The target is a Rop family plasmid primer RNA-binding protein from Salmonella.

Target sequence: MSEKRMAAGLRRSLSALKRKITGLAAEWGDTDYSVMAALSRICDSIDEADEQLRYVLEEKDLIRENDDI

Starting nanobody, numbered sequentially along the chain: QVQLVESGGGSVQAGGSLRLSCAASGNIGILSTMGWFRQGPGKEREGVASINTRLGRIYYTDSVKGRFTISQDNAKNTIYLQMNSLKPEDTAMYFCAGAFATLGPGLSEGEYSYWGRGTQVTVSS

Co-folded model of the target and the binder:
Amino acid sequence: MSEKRMAAGLRRSLSALKRKITGLAAEWGDTDYSVMAALSRICDSIDEADEQLRYVLEEKDLIRENDDI
Amino acid sequence: QVQLVESGGGSVQAGGSLRLSCAASGNIGILSTMGWFRQGPGKEREGVASINTRLGRIYYTDSVKGRFTISQDNAKNTIYLQMNSLKPEDTAMYFCAGAFATLGPGLSEGEYSYWGRGTQVTVSS
Repeated sequence: MSEKRMAAGLRRSLSALKRKITGLAAEWGDTDYSVMAALSRICDSIDEADEQLRYVLEEKDLIRENDDI
Repeated sequence: QVQLVESGGGSVQAGGSLRLSCAASGNIGILSTMGWFRQGPGKEREGVASINTRLGRIYYTDSVKGRFTISQDNAKNTIYLQMNSLKPEDTAMYFCAGAFATLGPGLSEGEYSYWGRGTQVTVSS
């Protein structure tokens, strides 16, 4: 399995996790803002992981600049 | 719970500049991303620029790249849109918006749950 194919799979999984968290946040709604803020920070962590993955792939010349999820 | 208030709209001649501000208040800790949207006469609302206020990631729609700059002052819980080299086609009601999270650039209005009332920008030729 190529690094490019593995990376694409991981990026899709990260995107799916964000969608799941966003759905949970929508169900939680206005119940508690501290929980909402914590869920939002989880999404930031997912974005940070994707950014690091993109950086590594650019160093290996496997993706174009600005290819974000 | 979250309130967004835009200011800085007005009328200018083509080629001019304006700076919009959006002050956020309330439970703003739930927001990852803030953005500017605009709606011209007879048009659908479109994304202009977005910023993840925690990570600093910024995106622009193509028609404003090089002319508009989004920025933030976290001490004031405020984002800005500096608009230079304005054209008549930039005439629109400009909205500040806030999102829990975005998928990709954050230029799709459906991702945003919190909206300001808008500020009018009119660019005359």

All structures and outcomes here are computed predictions for the interface, not measurements.

What happens when the binder's Gly104, in CDR3, is mutated to Ser?

Result: The mutation is predicted to be tolerated. Serine keeps glycine's backbone hydrogen bond with target Ile69, adds another and rests against target Asp68. These extra contacts bring no clear gain, so the parent sequence keeps Gly104.

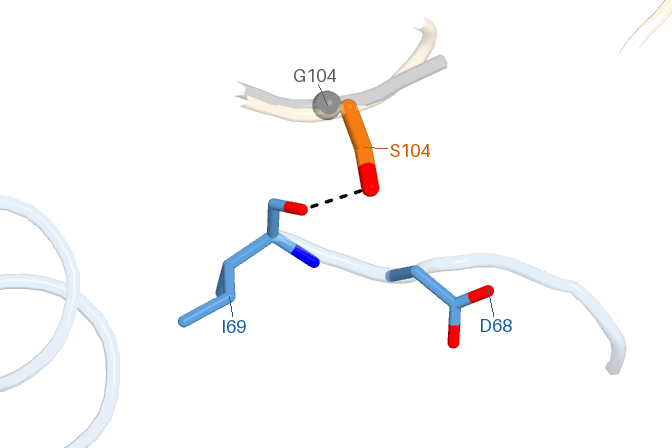
Gly104 to Ser beside target Asp68 and Ile69, with the old side chain in gray, the new in orange and target residues in blue. Here and below, any dashes link polar atoms that lie close in one sampled model; the text counts only contacts that most of the models share.

How does Asn27 to Val, in CDR1, fare?

Result: Computed binding holds steady. Both side chains lie against target Tyr33, suggesting that this contact does not need a polar amide. Asn27 stays.

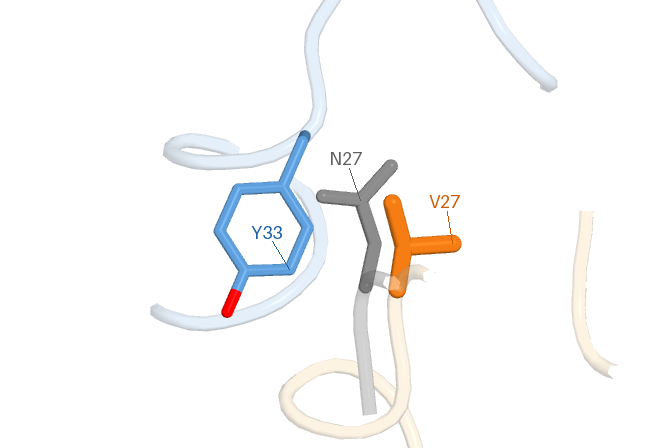
Asn27 to Val beside target Tyr33.

What does Phe100 to Tyr do in CDR3?

Result: Computed binding goes down, and the complex can no longer be modelled reliably. Phenylalanine sits among target Ile21, Thr22, Ala25, Met36, Leu39, Ser40 and Cys43. This largely nonpolar patch may lack room or a partner for tyrosine's hydroxyl. Phe100 is retained.

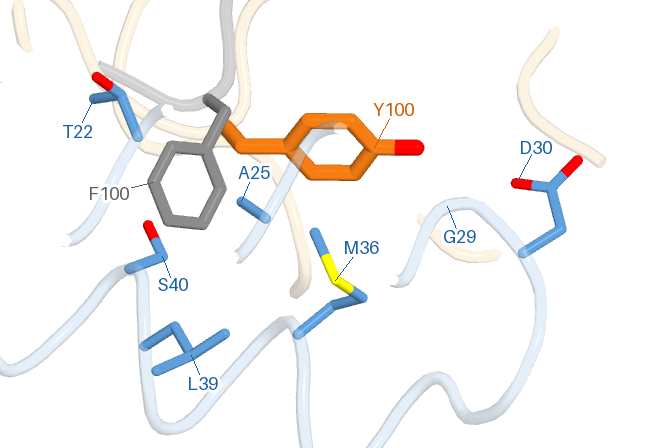
Phe100 to Tyr with target Thr22, Ala25, Met36, Leu39 and Ser40.

What about Leu103 to Phe, also in CDR3?

Result: This mutation is predicted to be advantageous. Like leucine, phenylalanine lies against target Lys18 and Arg19. Its flat ring may cover their long carbon stems better, although the contacts alone do not explain the gain and some are lost elsewhere. Phe103 enters the parent sequence.

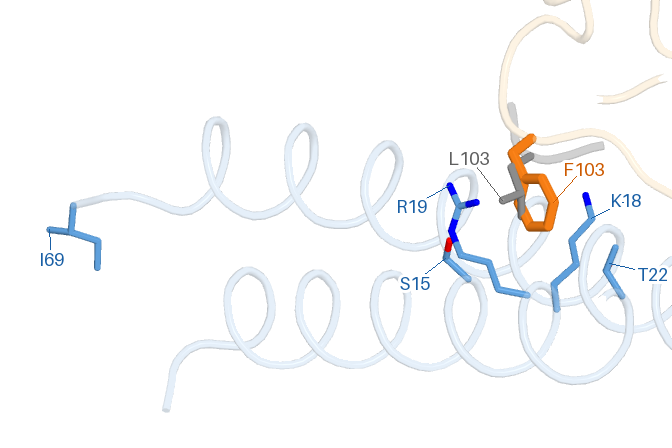
Leu103 to Phe near target Lys18, Arg19 and Ile69.

Back in CDR1, what comes of Asn27 to Gln?

Result: Computed binding is about the same. The longer amide still meets target Tyr33, as asparagine and valine do, so the position appears permissive. The parent sequence is unchanged.

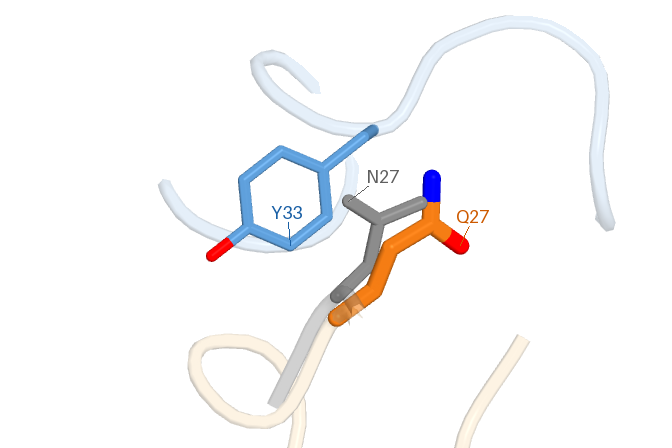
Asn27 to Gln beside target Tyr33.

How does the design respond to Asn52 to Arg in CDR2?

Result: Computed binding goes up. In the parent sequence, asparagine only grazes target Asp44 and Asp47. Arginine forms a salt bridge with Asp47 and a hydrogen bond to the backbone of target Ile69. Its reach and positive charge seem to outweigh any repulsion from nearby target Lys18. Arg52 is carried forward.

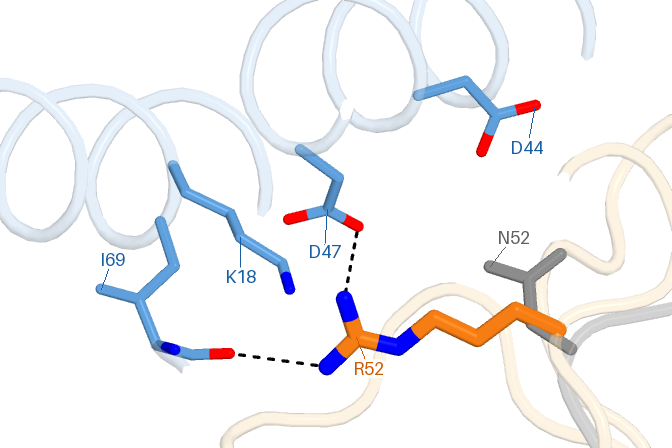
Asn52 to Arg among target Lys18, Asp44, Asp47 and Ile69.

What follows from mutating the binder's Arg54 to Tyr in CDR2?

Result: The exchange is predicted to be tolerated. Arginine hydrogen-bonds to target Ser40 and forms a salt bridge with Asp44. Tyrosine gives up those bonds but lies against target Asp44 and Glu48 and hydrogen-bonds to Glu48, which plausibly compensates. Arg54 remains.

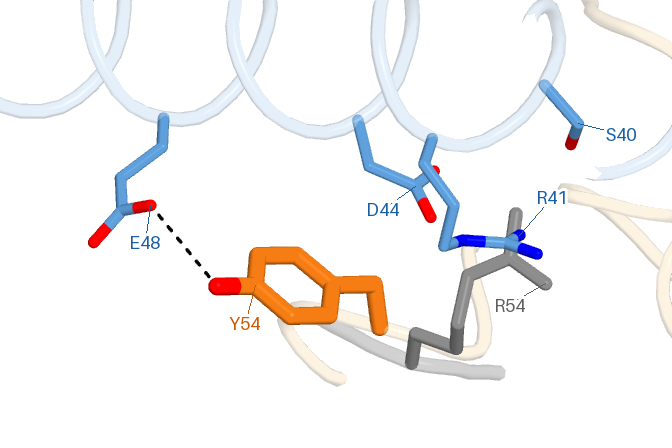
Arg54 to Tyr near target Ser40, Asp44 and Glu48.

What is the effect of Glu109 to Pro in CDR3?

Result: Computed binding hardly moves. Neither residue makes lasting contact with the target, which probably explains why removing a charge and constraining the backbone matter little here. Glu109 is kept.

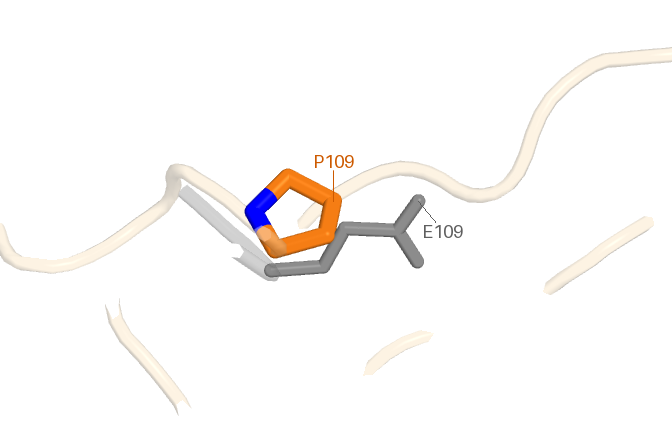
Glu109 to Pro, with no target residue close enough to be drawn.

What if Gly29 to Tyr in CDR1 is combined with Leu55 to Tyr in CDR2?

Result: The pair is predicted to be damaging. Position 29 only brushes target Ala37 and Ser40 with either residue. Leu55 lies along target Asp44, Asp47 and Glu48, whereas Tyr55 keeps only Asp47. The ring may fit this helix surface less well, but replacing a flexible glycine could also be costly. Neither mutation is kept.

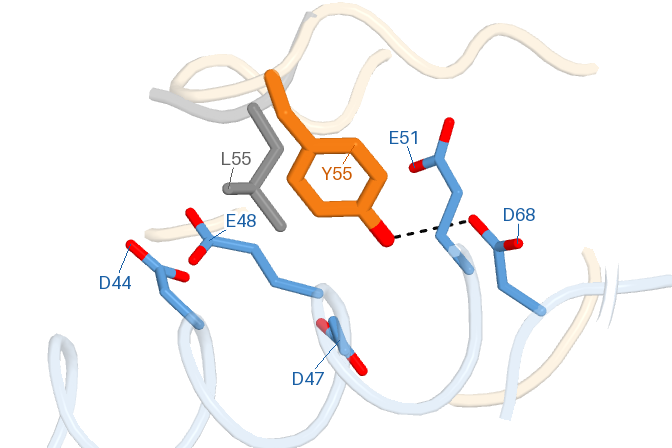
Leu55 to Tyr near target Asp44, Asp47 and Glu48.

How do Leu31 to Gln in CDR1 and Phe103 to Pro in CDR3 fare together?

Result: Computed binding goes down sharply, and the binder's placement becomes uncertain. Leu31 has only a glancing contact with target Ser40, while Phe103 covers target Lys18, Arg19 and Ile69. Proline removes that aromatic ring and restricts the loop, making it a likely cause, though Gln31 could disturb the binder's own structure. Both are discarded.

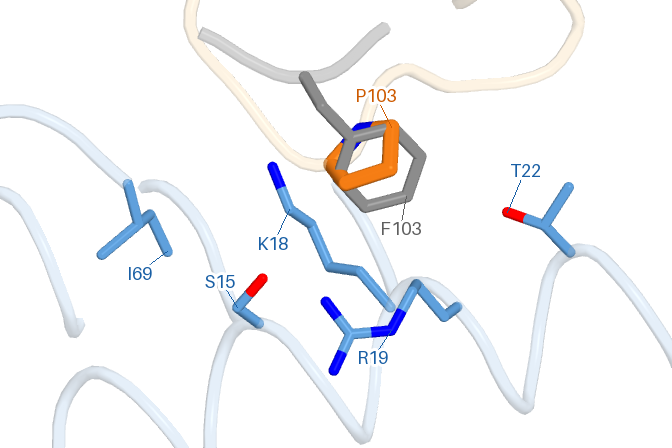
Phe103 to Pro near target Lys18, Arg19 and Ile69.

What happens with Phe100 to Leu in CDR3?

Result: Leucine is predicted to be tolerated. It keeps target Ala25, Met36 and Ser40, and gains a backbone hydrogen bond to Ser40, but loses Thr22, Leu39 and Cys43. The binder's Ala101 and Phe103 pick up Cys43 and Thr22, respectively. Read alongside the tyrosine round, this suggests that nonpolar character matters more here than a ring. Phe100 stays.

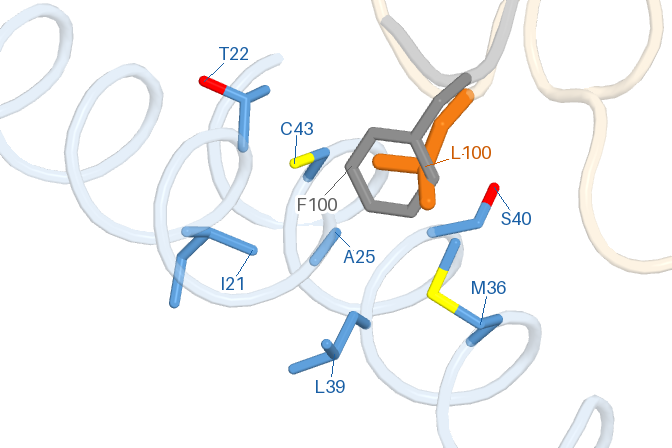
Phe100 to Leu among target Thr22, Ala25, Met36, Leu39, Ser40 and Cys43.

What comes of Thr53 to Leu in CDR2 with Phe103 to Leu in CDR3?

Result: Computed binding goes down. Position 53 has no persistent target contact before or after. Leu103 still meets target Lys18 and Arg19 but loses Ile69. The drop agrees with the earlier preference for phenylalanine, although Leu53 may contribute. The parent sequence stands.

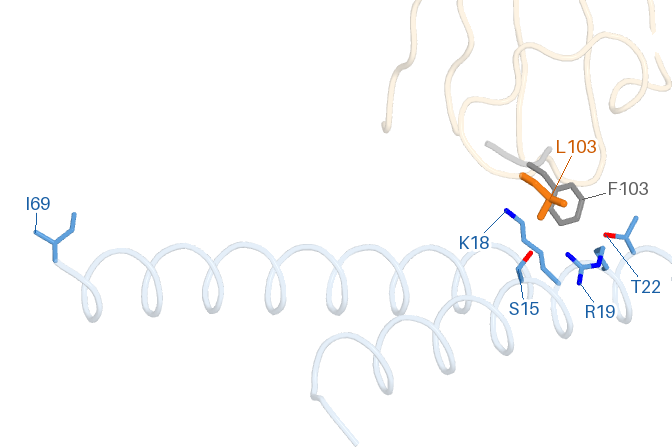
Phe103 to Leu near target Lys18, Arg19 and Ile69.

Within CDR3, what do Ala101 to Ser and Gly104 to Ile do together?

Result: This combination is predicted to be damaging. Alanine lightly touches target Lys18, Thr22 and Cys43, whereas serine hydrogen-bonds to Thr22 and rests against Cys43. Ile104, however, loses glycine's backbone bond with target Ile69, and the binder's Arg52 and Arg57 lose their bonds to target Ile69 and Asp68, respectively. Since serine is tolerated at 104, isoleucine's branched bulk may be the problem, but this round cannot separate the mutations. Neither is adopted.

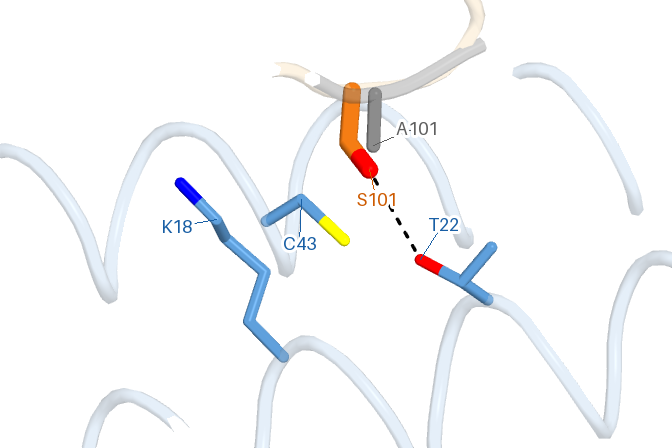
Ala101 to Ser near target Lys18, Thr22 and Cys43.

How does Ser32 to Ala fare in CDR1?

Result: Computed binding is essentially unchanged. Both small residues only skim target Ser40 and Asp44, so serine's hydroxyl appears to contribute little. The parent sequence keeps Ser32.

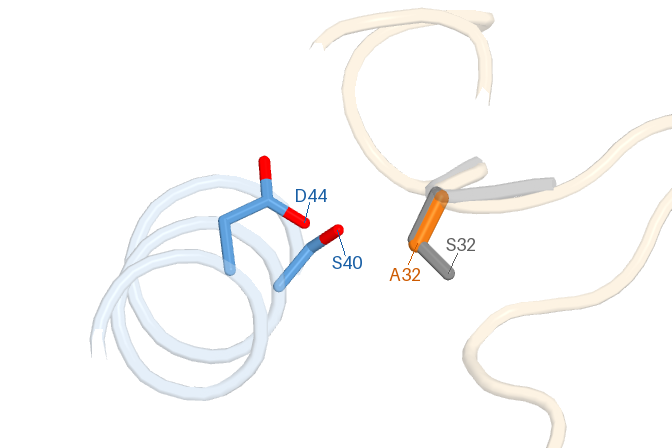
Ser32 to Ala beside target Ser40 and Asp44.

What about Ser32 to Thr in CDR1 together with Pro105 to Arg in CDR3?

Result: The pair is predicted to be advantageous. Threonine, larger by a methyl group, settles against target Ser40 and Asp44. Arg105 reaches target Asp67, where proline has no lasting contact, and its charge should suit this acidic loop. Elsewhere, the binder's Gly29 gains a backbone bond to target Ser40, Gly104 gains one with target Asp68, and Arg52 trades its Ile69 bond for a salt bridge with Asp68. Either mutation could account for the gain, and both join the parent sequence.

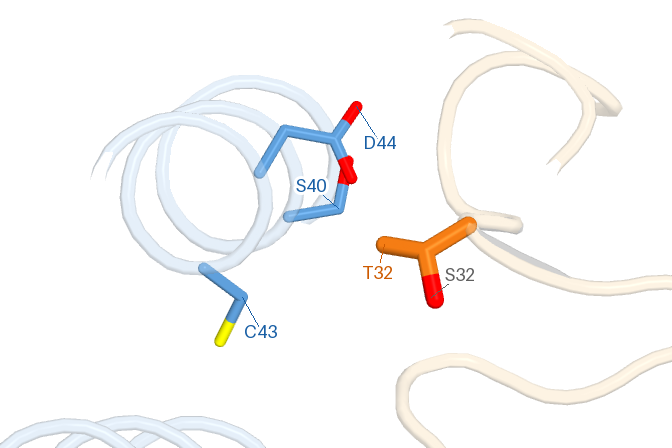
Ser32 to Thr near target Ser40, Cys43 and Asp44.

What follows from Ile30 to Val and Thr32 to Leu, both in CDR1?

Result: Computed binding goes down. Ile30 lies against target Tyr33 and Met36, whereas valine keeps Met36, loses Tyr33 and meets Ala37. Leu32 keeps target Asp44 but exchanges Ser40 for Cys43. The backbone bond to Ser40 shifts from binder position 29 to 30, and Leu55 loses target Asp44. The loop may sit less well, though neither mutation can be blamed alone. Both are dropped.

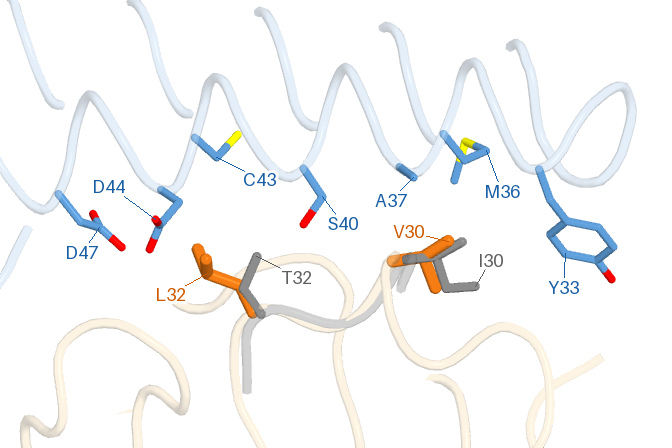
Ile30 to Val and Thr32 to Leu near target Tyr33, Met36, Ala37, Ser40, Cys43 and Asp44.

The best design overall carries Ser32 to Thr, Asn52 to Arg, Leu103 to Phe and Pro105 to Arg. Its predicted binding is far better than that of the starting nanobody, and its interface is modelled with confidence.

Final sequence: QVQLVESGGGSVQAGGSLRLSCAASGNIGILTTMGWFRQGPGKEREGVASIRTRLGRIYYTDSVKGRFTISQDNAKNTIYLQMNSLKPEDTAMYFCAGAFATFGRGLSEGEYSYWGRGTQVTVSS

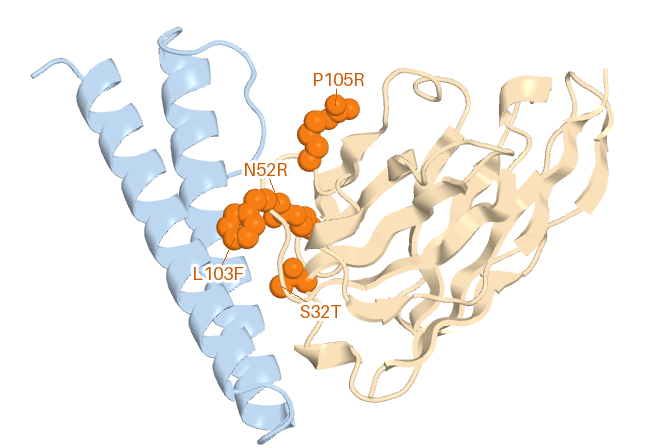
The final complex, with the target in pale blue, the binder in pale orange and the side chains that differ from the start as orange spheres.

Against this target, the predictions favor a nonpolar side chain, Phe or Leu, at binder position 100, in the patch around target Ala25, Met36 and Leu39. They also favor Phe at 103, over target Lys18, Arg19 and Ile69. The target's acidic surface appears to suit arginine: Arg52 pairs with Asp47 and Asp68, Arg57 with Asp68 and Arg54 with Asp44, though Tyr serves about as well at 54. Thr32 beside target Ser40 and Arg105 beside target Asp67 are favored as a pair.

The modelled interface also relies on the binder's Ile30 and Leu55 against the target helix, Tyr59 at target Asp68, and a small residue at 104 whose backbone bonds with the target's terminal loop. Positions 27 and 109 accept the replacements tried. The predictions argue against Tyr at 100 and, less certainly because they come with other mutations, against Pro at 103, Ile at 104, Tyr at 29 or 55, and Val30 with Leu32.